Substitutions in a minibinder against a Microvirga protein

The target is the peptidase M10 serralysin C-terminal domain-containing protein from Microvirga.

Target sequence: MAVIRVENKKSEDAFGTKGNDTIYGDNRWNGLWGEGGNDRIFGGGGDDFLSGGTGRDTLTSGAGFDRFVFDANPDNANVDVITDYNKKYDSILLADSIFKGTGKTNDWMKASAFWQGAKAHDSNDRIIYNPKNGIVYYYSDGSGAKEAVPVVKLGAGRKMSAADFFIADL

Starting binder sequence: MKFELGKMPKKFALIWAMQLYSRYAIKDKEYAEILEKGKKDDVSDEDLEKLGEISSKYVDEAENQ

In silico complex, binder last:
Amino acid sequence: MAVIRVENKKSEDAFGTKGNDTIYGDNRWNGLWGEGGNDRIFGGGGDDFLSGGTGRDTLTSGAGFDRFVFDANPDNANVDVITDYNKKYDSILLADSIFKGTGKTNDWMKASAFWQGAKAHDSNDRIIYNPKNGIVYYYSDGSGAKEAVPVVKLGAGRKMSAADFFIADL
Amino acid sequence: MKFELGKMPKKFALIWAMQLYSRYAIKDKEYAEILEKGKKDDVSDEDLEKLGEISSKYVDEAENQ
């Protein structure tokens, strides 16, 4: 378990350990990577990239244009929480190798892959935000038989759309 | 608002630039040309700095509208 503070370092990046870490960014752009364990990551100011990695992580991006990186397979037991998502400035980056059927690589998610509701409404749905419980789910076969997998908790009552998600070659 | 894309790893700088290009409807030909260079892994640090400068102009105008 480590407490890592970028403000006292030359590099804008910080990397956690396999353990449960706390990472503080500064007012520059920061790349903050929790790696393994259950991490708490604070972006601070600046335009940051935050990745919990594996485990159950808590991500607070702070001010600026922030991107929350999801480049590991989602896992029911290890759902991350984003505490301060701001749709005006922030976005969620989804690895194209993991979140299939969501659109073109290096582009915003296609509208047909997104739904807001309690469950998938058709076979094209891939990313669904449930406004009642605040969780974003991945549906690998849409309204098919496979179970949805929670990706991240953003908090209830938000208005989300495909424009919140960017599909990237991570 | 200041986008220091030239100070971050090229992969992430390009991802951010592509997001800004679409979200702010950037109509700059040099910006588009640099994004095309990114597909060929042919982007310089100077190119990234130009992306940041152009992005700041468009975002500043959008925020002041």
């Amino acid at each position: 378990m480590a407490v890592i503070r970028v403000e006292n370092k030359k590099s804008e990046d910080a990397f956690g350990t396999k353990g449960n870490d706390t990472i503080y960014g500064d007012n520059r752009w920061n790349g903050l990577w929790g790696e393994g364990g259950n991490d708490r990551i604070f972006g601070g100011g600046g335009d940051d990239f935050l990745s919990g990695g594996t485990g159950r992580d808590t991500l607070t991006s702070g001010a600026g244009f922030d991107r929350f990186v999801f480049d590991a397979n989602p896992d029911n037991a290890n759902v991350d929480v984003i505490t301060d998502y701001n749709k005006k400035y922030d976005s969620i980056l989804l690895a194209d190798s993991i979140f299939k059927g969501t659109g073109k690589t290096n582009d915003w998610m296609k509208a047909s892959a997104f739904w807001q509701g309690a469950k998938a409404h058709d076979s094209n749905d891939r990313i669904i935000y449930n406004p009642k419980n605040g969780i974003v789910y991945y549906y690998s076969d849409g309204s098919g038989a496979k179970e949805a997998v929670p990706v991240v908790k953003l908090g209830a009552g938000r208005k989300m759309s495909a424009a919140d998600f960017f599909i990237a070659d991570l | 608002m200041k986008f220091e894309l030239g100070k971050m790893p090229k992969k992430f700088a390009l991802i951010w630039a592509m997001q800004l290009y679409s979200r702010y409807a950037i109509k700059d030909k040099e910006y588009a040309e640099i994004l095309e260079k990114g597909k060929k892994d042919d982007v310089s640090d100077e190119d990234l700095e130009k992306l940041g400068e152009i992005s700041s102009k468009y975002v500043d105008e959008a925020e002041n509208q």

All structures and outcomes are computed rather than measured, with each effect drawn from a comparison of predicted interfaces.

1. Problem: What does I15E do in the binder's first helix? Solution: Predicted binding is greatly reduced. Ile15 rests against the target's Leu93, Phe166 and Ala168, whereas the Glu15 variant cannot be placed reliably. Burying a charge in this hydrophobic patch is probably costly.

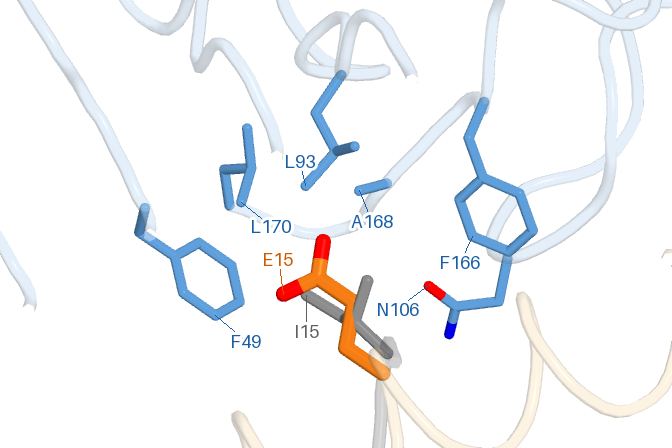
I15E is shown with the old side chain gray, the new one orange, and target residues, including Leu93, Phe166 and Ala168, blue. Here and below, any dashes link polar atoms that lie close in one sampled model; the text follows the consensus of the predictions, so the two can differ.

2. Problem: How does F12W, in the same helix, fare? Solution: It comes out ahead in the prediction and is carried forward. Trp12 keeps phenylalanine's contacts with target Trp33 and Phe49 and adds Val69 and Leu170. The larger ring's reach seems to outweigh the loss of binder Lys11's hydrogen bond to the target's Asp169 backbone and binder Ile15's contact with target Ala168.

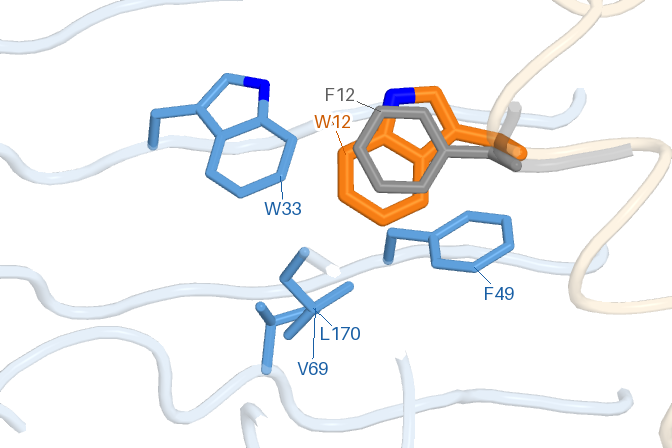
F12W is shown with target Trp33, Phe49, Val69 and Leu170.

3. Problem: What follows from F3L in the binder's opening loop? Solution: Predicted affinity rises, making this the best design so far. Either side chain lies against target Phe65, and binder Glu63 gains contact with target Tyr89. The local contacts do not explain the preference for leucine.

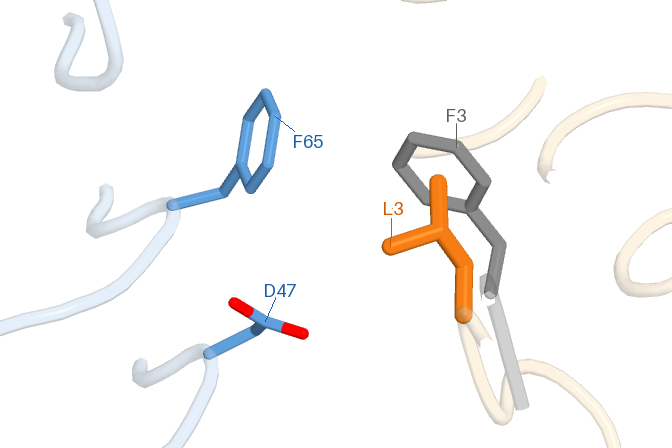
F3L appears beside target Asp47 and Phe65.

4. Problem: Does L5F, in that loop, make a difference? Solution: It is predicted to be harmful. Neither residue consistently touches the target, so the effect may be indirect. Binder Ser22 gains a hydrogen bond to target Asp107, but binder Leu3, Gln19 and Glu63 lose interactions with target Phe65, Arg67 and Lys88, respectively.

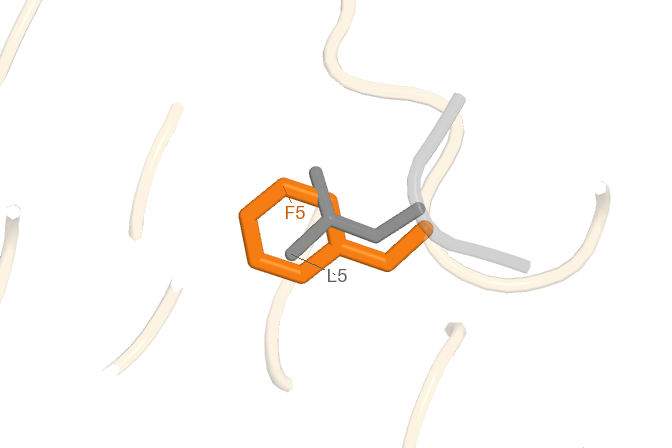
L5F has no target residue near enough to be drawn.

5. Problem: What happens with W12F in the first helix? Solution: Predicted affinity falls sharply, so the binder keeps Trp12. Phenylalanine still meets target Trp33 and Phe49 but misses Leu170, suggesting that the larger ring covers this nonpolar surface better.

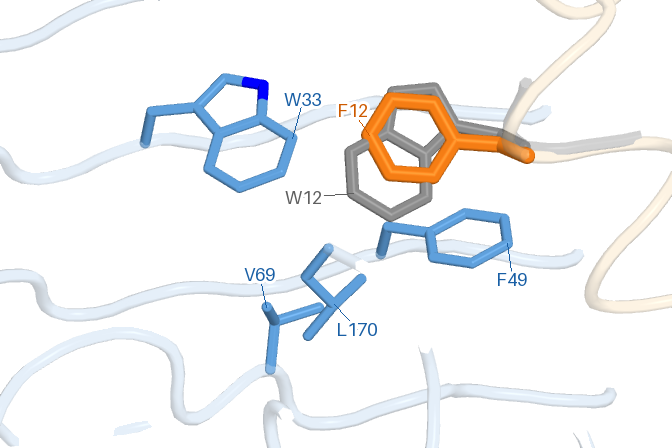
W12F is drawn with target Trp33, Phe49, Val69 and Leu170.

6. Problem: How does the first-helix pair I15L+Q19E compare? Solution: It is inferior by the score. Leu15 trades target Leu93 and Phe166 for Ala168. Glu19 gains a salt bridge to target Arg67 but loses a backbone hydrogen bond with Trp108, while binder Arg23 switches backbone partners from target Ala163 to Lys88 and Asp90. Neither substitution can be blamed alone.

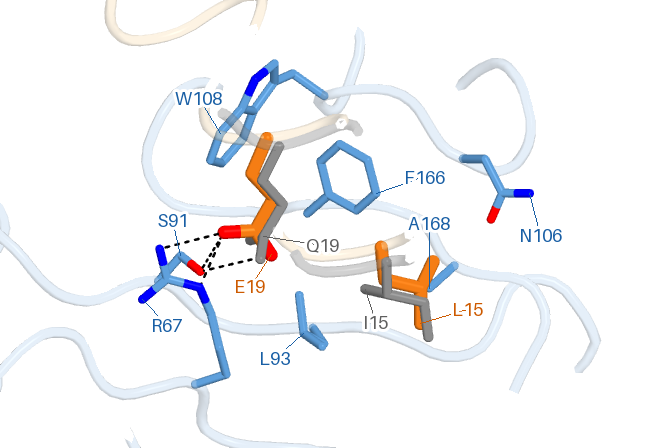
I15L+Q19E appears among target Arg67, Leu93, Trp108, Phe166 and Ala168.

7. Problem: What does R23F+E63R do across the first and third helices? Solution: It comes out far behind in the prediction. Phe23 still contacts target Trp108 but cannot reproduce arginine's hydrogen bond to the Ala163 backbone. Arg63 leaves target Lys88 and Tyr89 for Phe65, plausibly because its reversed charge repels the lysine. Either loss could matter.

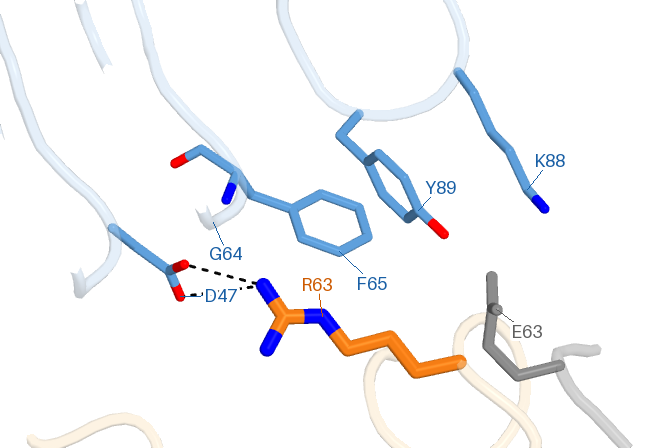
E63R is shown near target Phe65, Lys88 and Tyr89.

8. Problem: What about L3F+E63I, in the opening loop and third helix? Solution: Predicted binding is reduced. Phe3 maintains contact with target Phe65, but nonpolar Ile63 gives up the salt bridge to target Lys88 and the hydrogen bond to Tyr89. Those losses may contribute, though the two substitutions are not separated here.

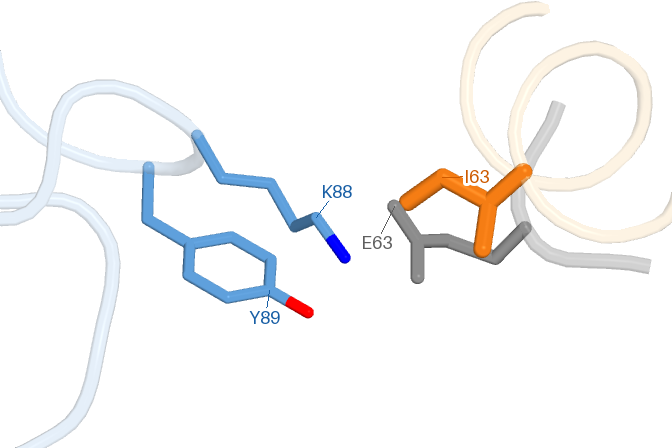
E63I is drawn beside target Lys88 and Tyr89.

9. Problem: How does the first helix respond to M18G? Solution: The substitution is predicted to be harmful. Met18 leans on target Asn106, while glycine only grazes target Phe166. Removing the side chain probably sacrifices packing and may also loosen the helix.

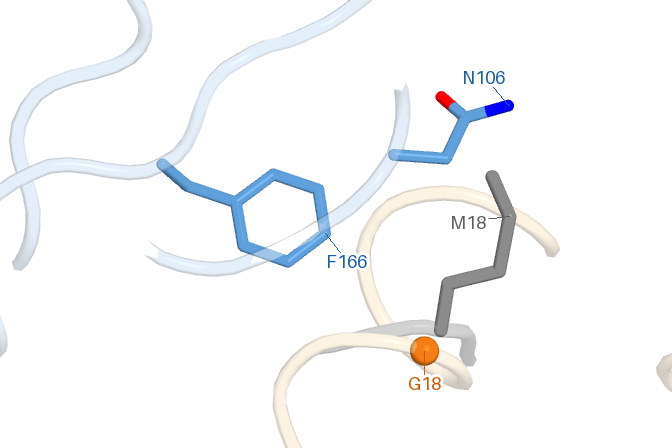
M18G appears with target Asn106 and Phe166.

10. Problem: What is the effect of Q19V, one position along? Solution: Predicted affinity falls steeply. Valine preserves packing against target Arg67, Trp108 and Phe166, but the hydrogen bonds with Ser91 and Trp108 disappear. Binder Leu3 also loses target Phe65, and binder Glu63 loses its polar links. The site appears to favor a longer, polar side chain.

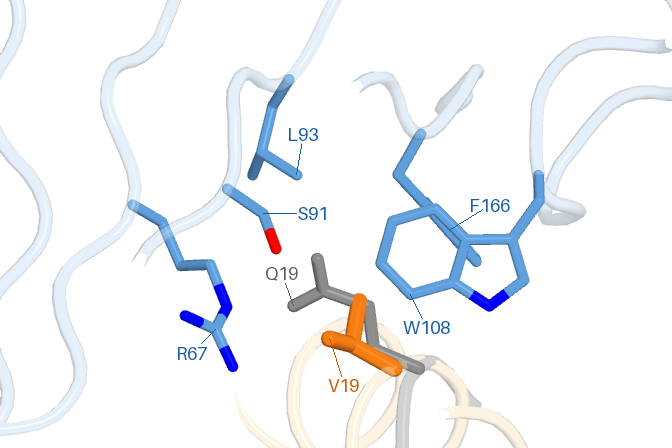
Q19V is shown among target Arg67, Ser91, Trp108 and Phe166.

11. Problem: How does M18I+S22T, also in the first helix, fare? Solution: Predicted binding is improved, and both substitutions join the best design so far. Ile18 keeps target Asn106 and adds hydrophobic contact with Phe166. Thr22 hydrogen-bonds to target Trp108, which serine only brushes. Binder Arg23 gains a bond to the target's Asp90 backbone, while binder Gln19 loses its backbone bond with Trp108. Either substitution, or both, could supply the benefit.

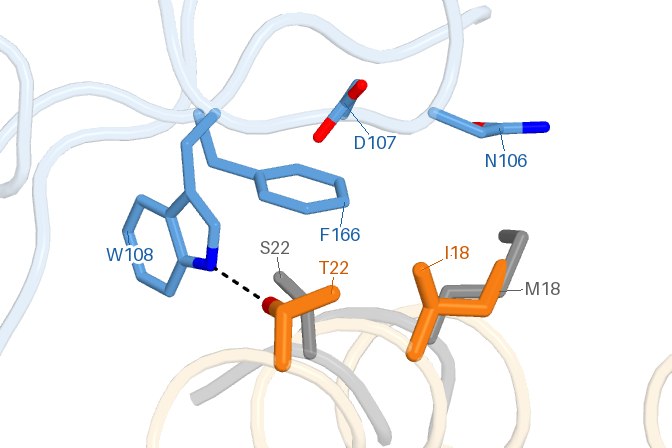
M18I+S22T is drawn with target Asn106, Asp107, Trp108 and Phe166.

12. Problem: What comes of P9M+R23L, in the opening loop and first helix? Solution: The variant is far inferior by the score, with no dependable binding arrangement. Beforehand, Pro9 rests on target Trp29, and Arg23 bonds to the target backbone at Asp90 and Ala163. Losing proline's rigidity or arginine's hydrogen-bond donors could be responsible.

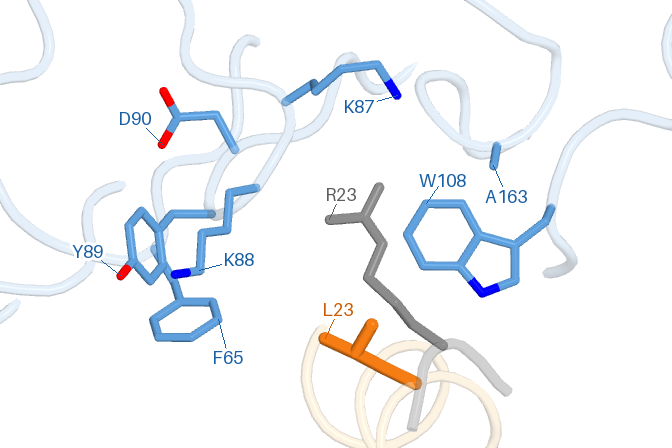
R23L appears near target Asp90, Trp108 and Ala163.

13. Problem: What does the loop substitution L3F do alone? Solution: It comes out behind in the prediction, so the binder retains Leu3. Both residues touch target Phe65, again leaving the preference unexplained by contacts. Phe3 may therefore account for some of the decline in variant 8.

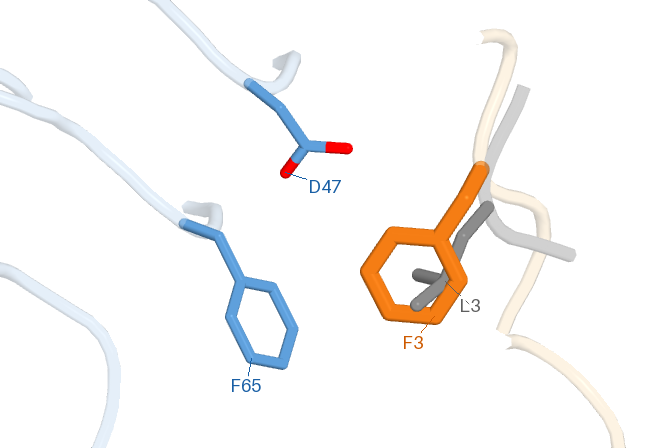
L3F is shown beside target Asp47 and Phe65.

14. Problem: How does W12F+Q19E, within the first helix, compare? Solution: Predicted binding is strongly reduced. Phe12 loses target Leu170, while Glu19 keeps the bond to target Ser91 and adds a salt bridge with Arg67. Binder Arg23 shifts from target Ala163 to Lys88, and binder Tyr24 loses target Phe65. Given variant 5, W12F could explain much of the drop.

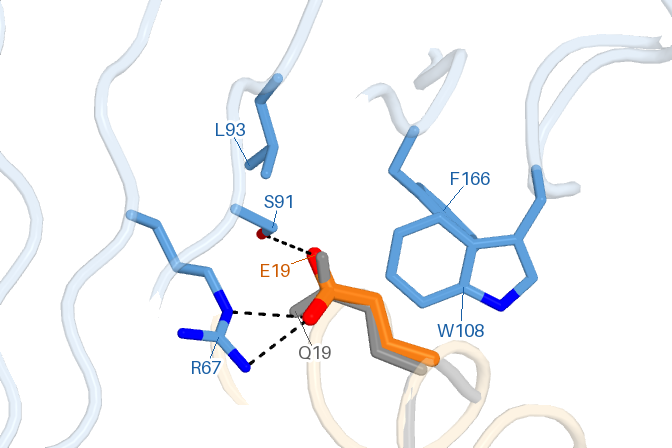
Q19E is drawn among target Arg67, Ser91, Trp108 and Phe166.

15. Problem: What happens with M8A+R23E, in the opening loop and first helix? Solution: The pair is predicted to be very harmful, and the binder's placement becomes uncertain. Alanine is probably too short to replace Met8 against target Trp29 and Phe49, and glutamate cannot donate arginine's hydrogen bonds to the target backbone. Their separate effects are unknown.

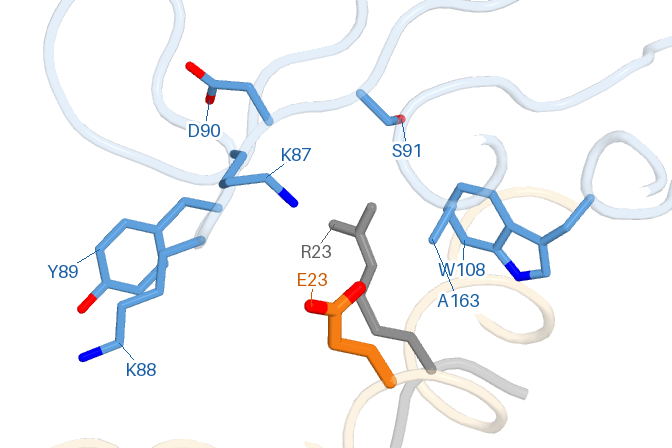
R23E appears with target Asp90, Trp108 and Ala163.

16. Problem: What does the first-helix pair W12V+R23M do? Solution: Predicted affinity falls a long way. Val12 keeps target Phe49 but loses Trp33 and Leu170, and Met23 touches target Trp108 without arginine's backbone bonds. Binder Lys7 also loses its bond to target Trp29. New contacts from binder Trp16 and Gln19 apparently cannot offset these combined losses.

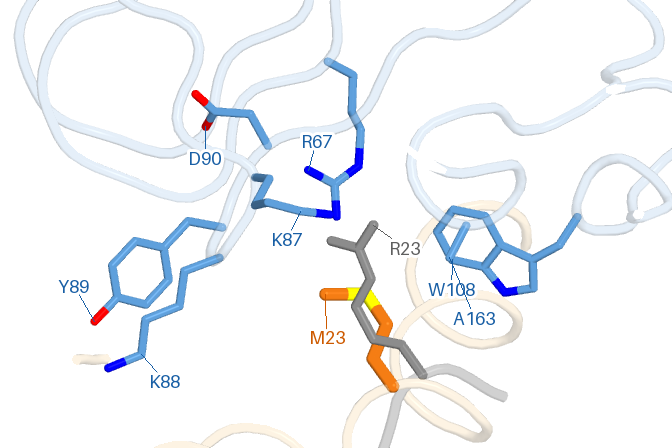
R23M is shown near target Asp90, Trp108 and Ala163.

The best design overall is variant 11, which carries F3L+F12W+M18I+S22T and comes out far ahead of the start in the prediction.

Final binder sequence: MKLELGKMPKKWALIWAIQLYTRYAIKDKEYAEILEKGKKDDVSDEDLEKLGEISSKYVDEAENQ

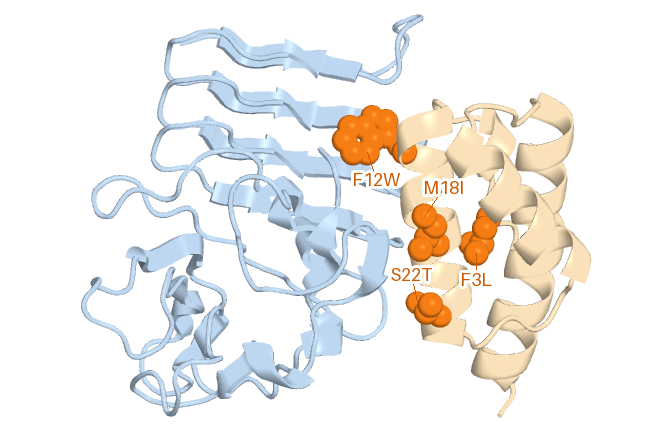
The final complex shows the target in pale blue and the binder in pale orange, with side chains that differ from the start as orange spheres.

The predictions favor an interface carried by the binder's first helix. They call for a large aromatic Trp12 against target Trp33, Phe49 and Leu170, a hydrophobic Ile15 against target Leu93 and Phe166, and a polar Gln19 bonding to target Ser91. Binder Ile18 and Thr22 are favored as a pair, supplying packing and a hydrogen bond. Binder Trp16 covers target Asp47, Phe65 and Arg67, though no alternative is tested. In the binder's opening loop, leucine is preferred to phenylalanine at position 3.

Binder Arg23, bonding to the target backbone, and Glu63, pairing with target Lys88, seem worth keeping, as do binder Met8 and Pro9 against target Trp29, although each is only changed alongside another residue. On the binder, the predictions argue against a smaller side chain at 12, a negative charge at 15, glycine at 18, valine at 19 and phenylalanine at 5.